Designing a minibinder against a bacterial OmpA-like domain

Let's begin with the surface our binder covers. The target is a bacterial OmpA-like domain-containing protein, and the site spans part of a helix, some strands and the loops around them. It mixes hydrophobic side chains with charged ones. Our binder, a helical protein of 87 residues, meets it with its first and fifth helices.

Here is the target sequence: MKKILRGMVLGVLAIFSMAFKPVHFSSDSFVLEENQTEILNENIVWLKDNPGSVIILEGHCDEWGKDSYNMELGDRRAREIKAYLIEKGINPERIIMVVSFGEKMPLDQRHNTQAWAVNRRVEFVLR

And here is the starting binder: MSEKEREFIRQNYYRIEAILFAMKNYMDKELAEELKKEIKEEIKNPNKEDAIKFLEKLIKIEEFDKNEYGKEAKKIIIEFLEKVKKQ

Folding the sequences together gives this model.
Amino acid sequence: MKKILRGMVLGVLAIFSMAFKPVHFSSDSFVLEENQTEILNENIVWLKDNPGSVIILEGHCDEWGKDSYNMELGDRRAREIKAYLIEKGINPERIIMVVSFGEKMPLDQRHNTQAWAVNRRVEFVLR
Amino acid sequence: MSEKEREFIRQNYYRIEAILFAMKNYMDKELAEELKKEIKEEIKNPNKEDAIKFLEKLIKIEEFDKNEYGKEAKKIIIEFLEKVKKQ
């Protein structure tokens, strides 16, 4: 009974919006900026409060640059986040995969600076 | 098939491409390049039946069974297959 009721509530409320915030990056950079480490630390608290959980890290870029370059940049962004999580005490086994989409999966499809900033991100996907 | 349905299938192929990139150090290079070429052709005119056939072929590739990283990738590919079938 409790399991069924919890599953219905979580499914409706969308785990993504309650669990994790994306971590954003400046143009052509994989450097984790100070204001983003605060967001990342919130995600870490959630992971420590939910020790049975595992995640995928998904790297993303804006549309500027060659596809192959942005695949590598997205991968590097996600691996920088992975390294930070491990340094902060998250067991590496909790990160079951690191993937990159390059520029292929934009969150905002507009062609302006606001959209590009939104798209330069690493997402935490709960598994 | 609607454009919304075609975009869903196309995004599924992008997710497979992301997995192949993640597997680049665990998979034969010629196989990975062949799969990437097939994805590029499939994206041009996406459809459900071709996507199911591609995903069913993909999960049979023994490269995914060689280590724990590949096995996790295979689980994800199976989930994509189930989602495409339900659409």
């Amino acid at each position: 009974m409790k399991k069924i009721l919890r599953g219905m509530v979580l499914g409706v409320l969308a785990i993504f919006s309650m669990a994790f915030k994306p971590v954003h990056f400046s143009s052509d950079s994989f450097v984790l900026e100070e204001n983003q480490t605060e967001i990342l630390n919130e995600n870490i608290v959630w992971l420590k409060d939910n020790p049975g959980s595992v995640i995928i890290l998904e790297g993303h870029c804006d549309e500027w640059g060659k596809d192959s370059y942005n695949m590598e940049l997205g991968d590097r962004r996600a691996r920088e986040i992975k390294a930070y999580l491990i340094e902060k005490g998250i067991n590496p086994e909790r990160i079951i995969m690191v993937v990159s989409f390059g520029e292929k999966m934009p969150l905002d499809q507009r062609h302006n600076t606001q959209a590009w900033a939104v798209n330069r991100r690493v997402e935490f996907v709960l598994r | 098939m609607s454009e919304k349905e075609r975009e869903f299938i196309r995004q599924n192929y992008y997710r497979i491409e992301a997995i192949l990139f993640a597997m680049k150090n665990y998979m034969d290079k010629e196989l990975a390049e062949e799969l990437k070429k097939e994805i590029k052709e499939e994206i041009k005119n996406p459809n459900k039946e071709d996507a199911i056939k591609f995903l069913e072929k993909l999960i049979k590739i023994e490269e995914f069974d060689k280590n724990e990283y590949g096995k996790e990738a295979k689980k994800i590919i199976i989930e994509f297959l189930e989602k495409v079938k339900k659409q």

Every structure and outcome you will see is a prediction from a model, and none has been checked by experiment.

At the outset, the binder's Q11 and Y14 lie against the target's M105, and Y14 also reaches K104. Further along helix 1, R15 and A18 meet the target's F101, with R15 also pairing with E58. The binder's F21 rests on the target helix at M71, E72 and D75, and its K24 forms a salt bridge with that E72.

On helix 5, the binder's Y69 lies against the target's M97 and hydrogen-bonds to the backbone of V98. The binder has an E72 of its own, which touches the target's I96, while its I76 meets I56 and its E79 pairs with R127.

Every substitution is made in the binder, and each trial is compared with the best design so far, which we'll call the parent sequence.

Trial 1. We start with A22S, in helix 1, and predicted binding is essentially unchanged. The alanine only grazes the target's V98 and V99, whereas serine sits more closely against V99. A hydroxyl has little to offer a valine side chain, which may be why the closer contact earns nothing. We keep the alanine.

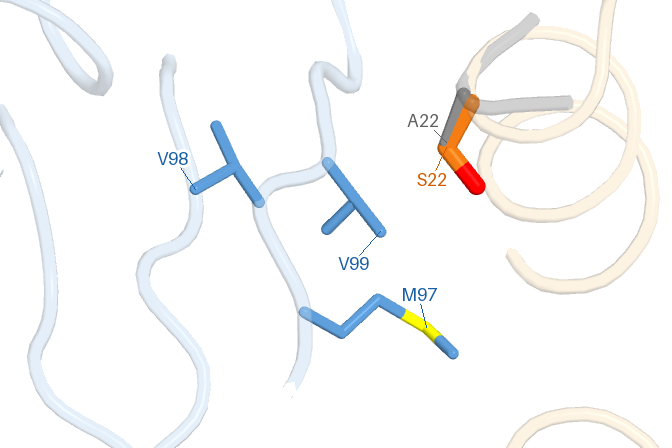
A22S beside the target's M97, V98 and V99, with the old side chain in gray, the new one in orange and target residues in blue. Dashes in these pictures mark polar contacts in a single prediction; the text goes by what most predictions agree on, which may be fewer bonds.

Trial 2. With R15V, also in helix 1, predicted binding is far weaker. Arginine pairs with the target's E58 and lays its long side chain against F101. With valine, the model cannot place the binder reliably, so we have no new contacts to read. Plausibly, a short, branched residue lacks the reach this position needs, and valine is also a poor helix former. Arginine stays.

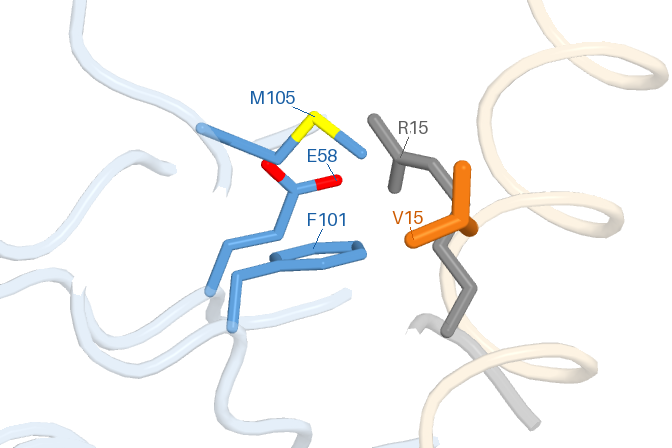
R15V with the target's E58, F101 and M105.

Trial 3. Next comes E72W, in the binder's helix 5, and the modelled interface holds about level. Glutamate touches the target's I96; tryptophan keeps that contact and extends to V54. You might expect a large ring to profit from such hydrophobic neighbours, but added bulk evidently isn't enough. The parent sequence stands.

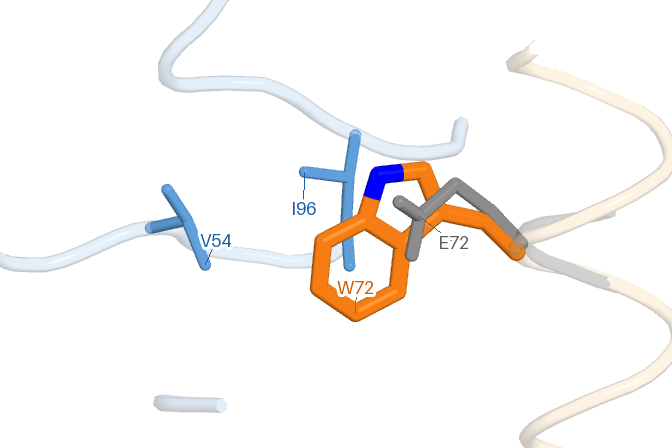
E72W with the target's V54 and I96.

Trial 4. E42K, in helix 2, gives a better predicted binder. Neither the glutamate nor the lysine makes lasting contact with the target, so the interface doesn't explain this. Reversing the charge might alter the binder's own stability or its overall electrostatics, but that is conjecture. K42 joins the parent sequence.

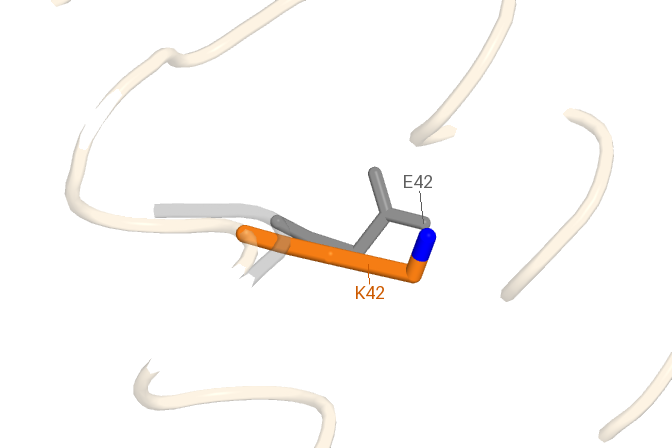
E42K, with no target residue near enough to draw.

Trial 5. F21Y, in helix 1, performs much like the parent sequence in silico. Phenylalanine lies across the target's M71, E72 and D75. Tyrosine keeps M71 and D75 but lets go of the target's E72, and the binder's K24 loses its salt bridge to that residue too. It seems either ring will serve, and that this bridge is dispensable. We retain phenylalanine.

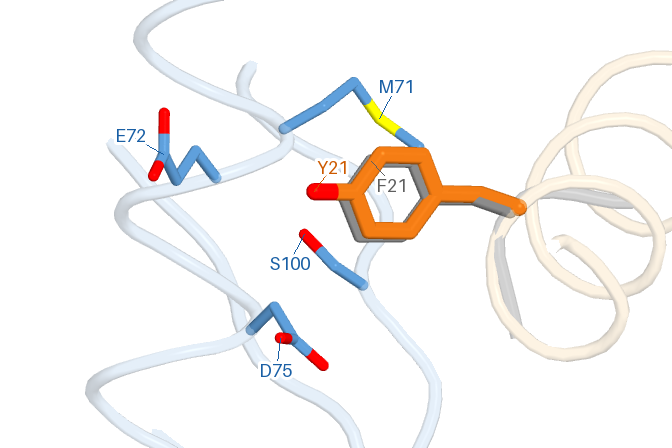
F21Y with the target's M71, E72, D75 and S100.

Trial 6. When we make E72I in the binder's helix 5, the modelled interaction gets stronger. Glutamate touches the target's I96, but isoleucine nestles against both I96 and M97. A compact nonpolar side chain probably suits this pair better than a carboxylate does. Recall that tryptophan reached toward V54 instead, without benefit, so shape appears to matter as well as hydrophobicity. We carry I72 forward.

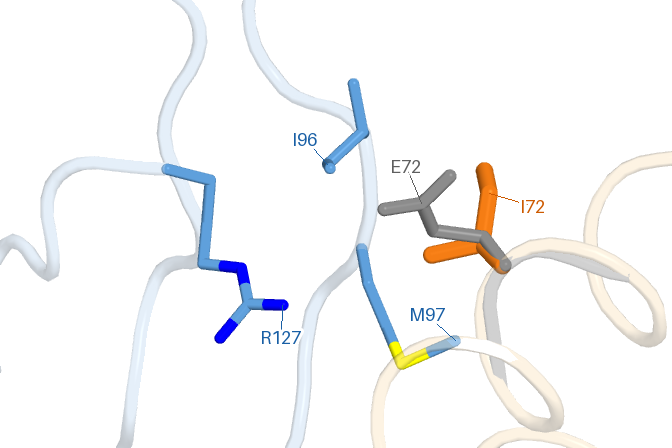
E72I with the target's I96, M97 and R127.

Trial 7. Now we take I52L and I72E together, and the pair underperforms in silico. Position 52, in helix 3, stays off the target with either residue. At the binder's position 72, the returning glutamate keeps the target's I96 but gives up M97. This undoes the previous gain, making I72E the likely cause, although I52L is not tested alone. Neither is kept.

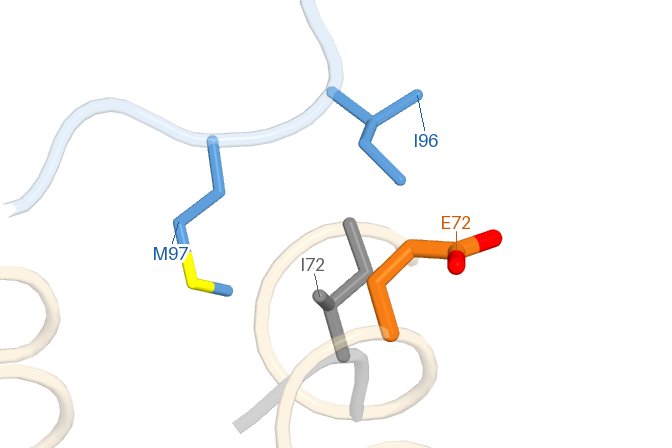
I72E with the target's I96 and M97.

Trial 8. Y69W and E79D both fall in helix 5, and with them the modelled interface deteriorates sharply. Tryptophan still lies against the target's M97, but the tyrosine's hydrogen bond to the V98 backbone is gone. The shorter aspartate preserves the salt bridge with R127, and the binder's I76 picks up M97. The missing hydrogen bond or the bulkier ring could be responsible, but we can't separate these from the change at 79. We discard both.

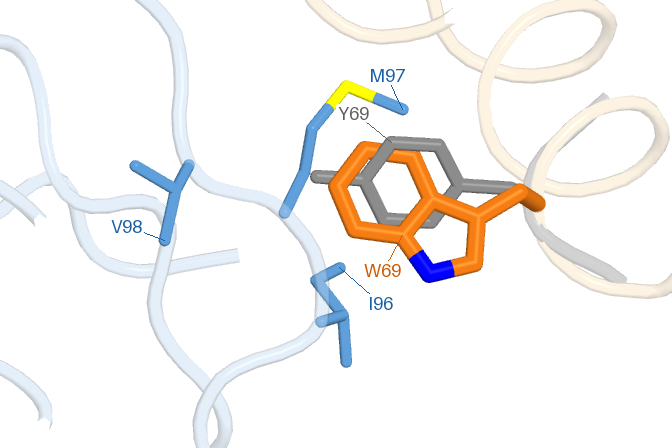
Y69W with the target's I96, M97 and V98.

Trial 9. Back in helix 1, Y14Q makes a much poorer predicted binder. Tyrosine lies against the target's K104 and M105, and glutamine holds only M105. An aromatic face can pack well along lysine and methionine chains, and glutamine may fit this loop less well, though one variant cannot tell us that a ring is required. Tyrosine remains.

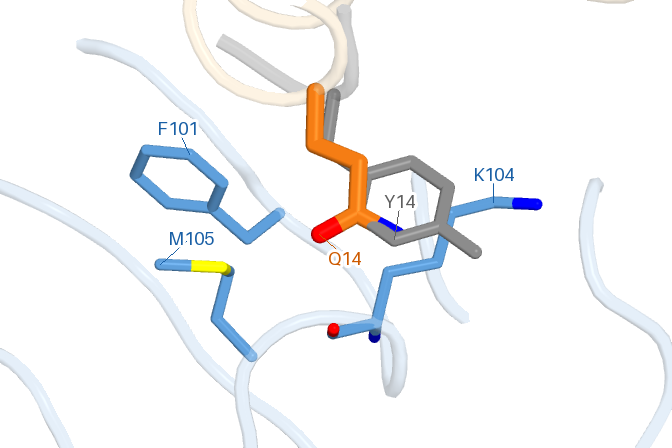
Y14Q with the target's F101, K104 and M105.

Trial 10. D50E, in helix 3, leaves predicted binding about where it was. The substitution lengthens an acidic side chain by one carbon, and neither version engages the target. That is what we would expect of a conservative change outside the interface, and we don't adopt it.

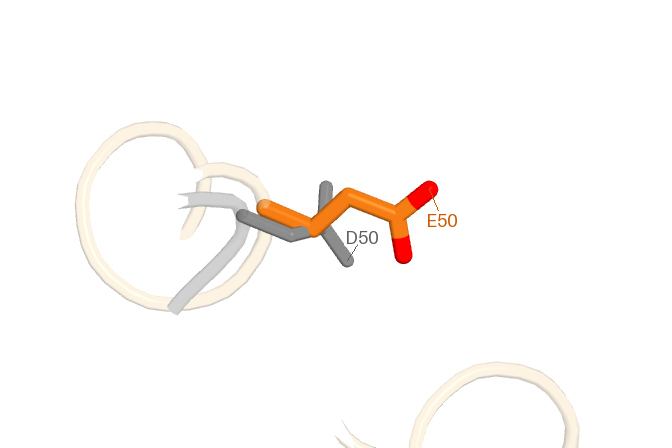
D50E, with no target residue within drawing range.

Trial 11. Here A22S is combined with E30N, and the design outperforms the parent sequence in silico. Serine again moves in against the target's V99, and the binder's I76 gains contact with M97. Position 30, in helix 2, is away from the target before and after. A22S alone was neutral in an earlier background, so E30N or the combination may matter, but we can't assign the credit. Both go forward.

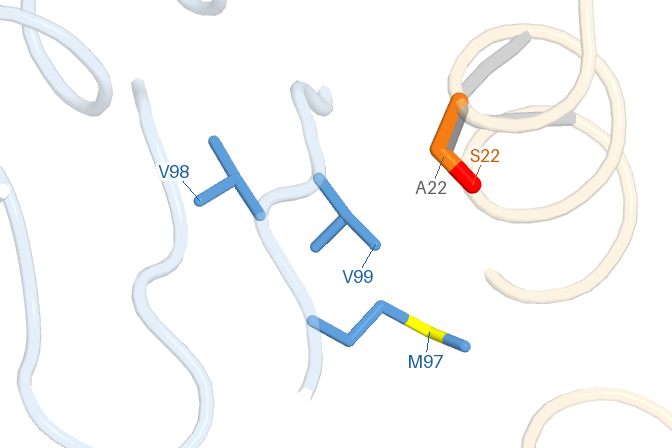
A22S with the target's M97, V98 and V99.

Trial 12. Put E79W into helix 5, and the modelled interaction gets much weaker. Glutamate forms a salt bridge with the target's R127, while tryptophan merely brushes it. A new bridge between the binder's E17 and the target's K104 doesn't make up the difference. The natural inference is that R127 is better served by a negative charge than by a bulky ring. We stay with glutamate.

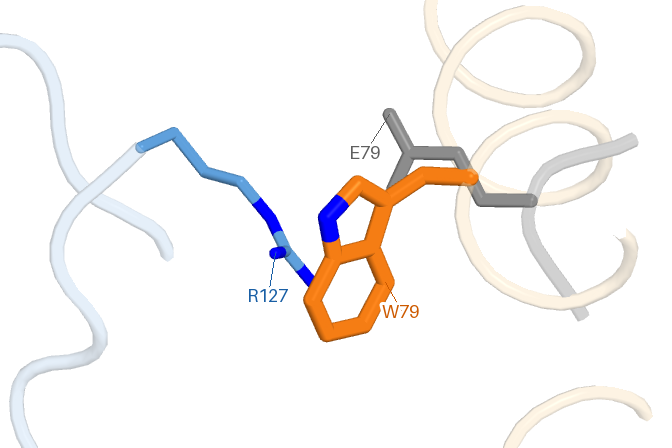
E79W with the target's R127.

Trial 13. For E17K, in helix 1, predicted binding is weaker. Glutamate has only a glancing contact with the target's M71, and lysine forms a salt bridge with D67, so the contacts alone would suggest a gain. One possibility is that a positive charge sits poorly near the target's K104, which glutamate can pair with. The parent sequence is unchanged.

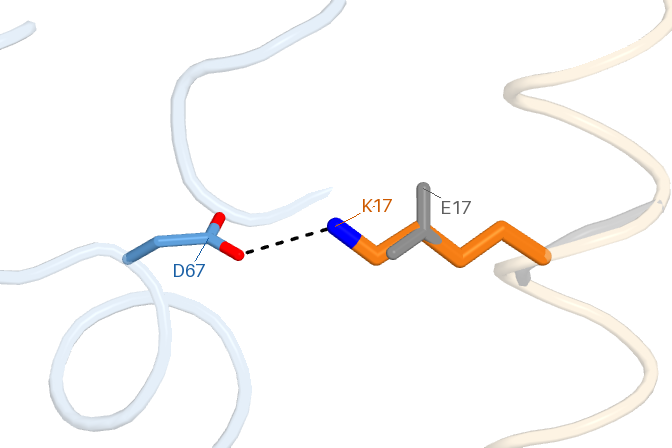
E17K with the target's D67, the old binder overlaid on the new pose.

Trial 14. We now pair Y14Q with A73R, and the design underperforms badly in silico. This time glutamine keeps both the target's K104 and M105, and the binder's E17 bridges to K104. In helix 5, arginine presses against the target's M97, which alanine only skimmed. Meanwhile the binder's Y69 loses both M97 and its hydrogen bond to V98, and S22 leaves V99. Arginine may be crowding Y69, but Y14Q alone was already very costly, so we can't pin the loss on A73R. Both are dropped.

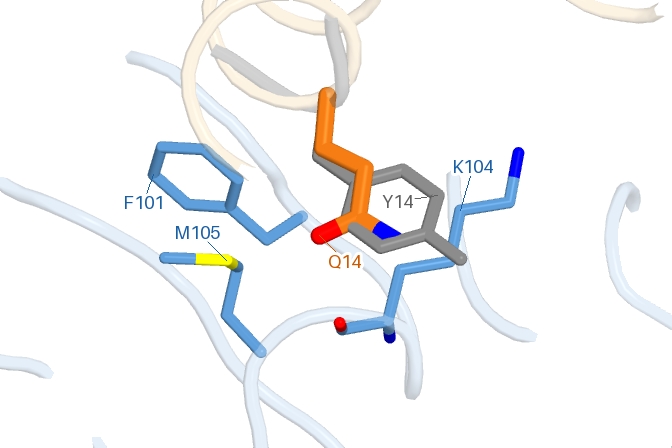
Y14Q, from the double substitution, with the target's F101, K104 and M105.

Trial 15. With Y14N, the modelled interface is about as good as before. Like tyrosine, asparagine touches the target's K104 and M105. The binder's E17 gains its bridge to K104, while Y69 loses its hydrogen bond to the V98 backbone. So neither the ring at 14 nor that hydrogen bond seems indispensable. Why asparagine is tolerated and glutamine isn't, the contacts don't tell us. We keep tyrosine.

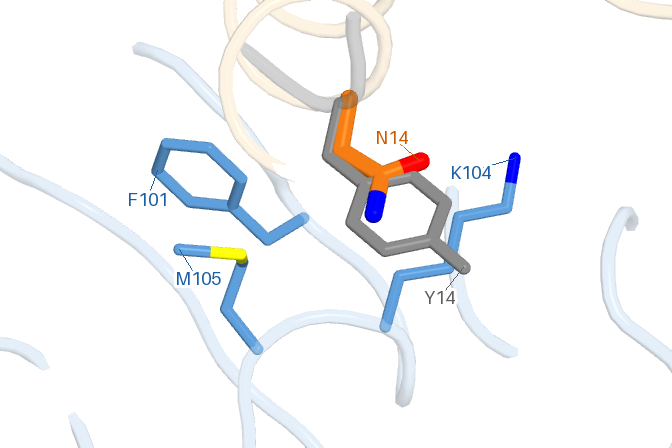
Y14N with the target's F101, K104 and M105.

Trial 16. R15F gives a comparable predicted binder. In this parent sequence, arginine lies against the target's F101 without the earlier bridge to E58. Phenylalanine touches both F101 and M97, and the binder shifts: its Y14 gains F101, its I19 gains M97, and its S22 loses V99. Set beside the valine result, this suggests that position 15 needs a large side chain more than a charge. Arginine is retained.

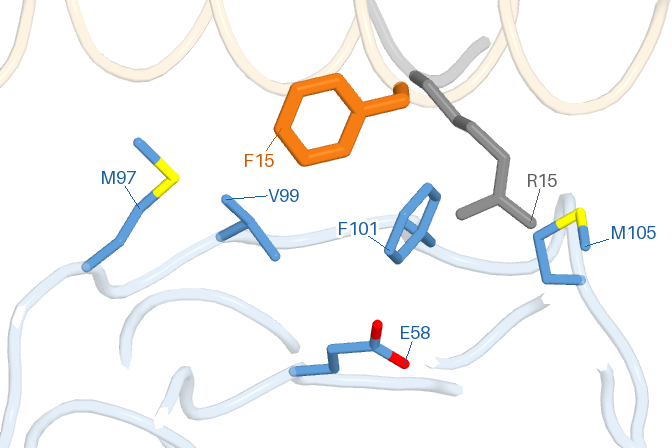
R15F with the target's E58, M97, V99, F101 and M105.

Trial 17. F21Y and D50T together make no real difference to predicted binding. As before, tyrosine holds the target's M71 and D75, while both it and the binder's K24 lose the target's E72. Position 50 remains clear of the interface. Both sites again look tolerant, and neither substitution is taken up.

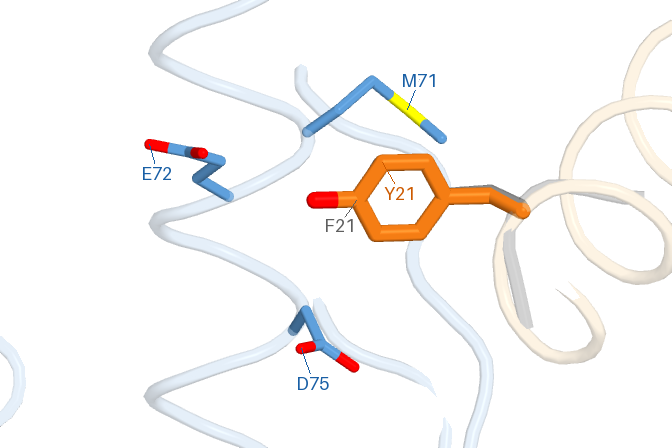
F21Y with the target's M71, E72 and D75.

Trial 18. With A32Y, in helix 2, the modelled interface improves. Neither residue has a persistent contact with the target, and the binder's S22 actually loses its packing against V99. The contacts offer no explanation, though the larger ring could be steadying the binder's own helices. Y32 is kept.

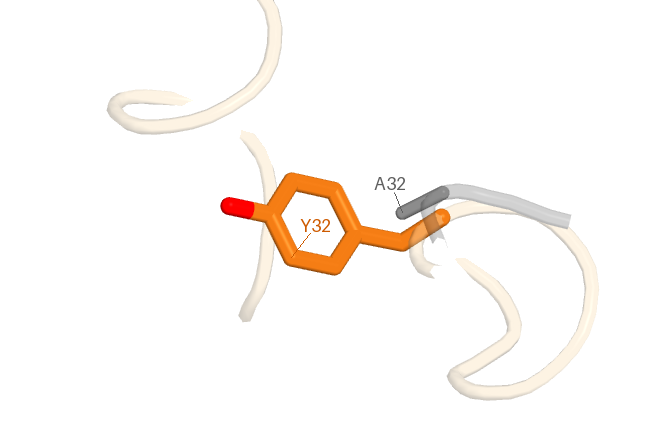
A32Y, with no target residue close enough to show.

That gives us the best design overall. It carries A22S, E30N, A32Y, E42K and E72I, its interface is modelled with confidence, and its predicted binding is far stronger than at the start.

Here is its sequence: MSEKEREFIRQNYYRIEAILFSMKNYMDKNLYEELKKEIKEKIKNPNKEDAIKFLEKLIKIEEFDKNEYGKIAKKIIIEFLEKVKKQ

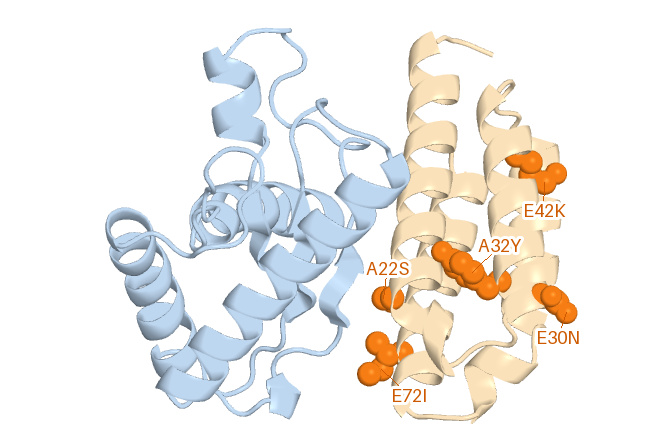
The whole final complex, with the target in pale blue, the binder in pale orange and the side chains that differ from the start as orange spheres.

So what does this target want? The predictions favor nonpolar cover for its I96 and M97. A compact isoleucine at binder position 72 is the clearest gain at the interface, and the binder's I19, Y69 and I76 also gather around M97. They favor an acid at binder position 79, facing the target's R127, and glutamate over lysine at 17, near the target's K104.

Along helix 1, they favor a large residue at binder position 15, arginine or phenylalanine, against the target's F101. Phenylalanine or tyrosine serves at 21, over the target's M71 and D75, and tyrosine or asparagine at 14, beside its K104 and M105. Positions away from the interface deserve attention too, since K42 and Y32 each help in silico without engaging the target.

They argue against valine at binder position 15, glutamine at 14, tryptophan at 79 and a return to glutamate at 72. Treat Y69W, E79D and A73R with caution, as each appears only in a pair that fares poorly. And don't assume that an extra contact or salt bridge means a better predicted binder.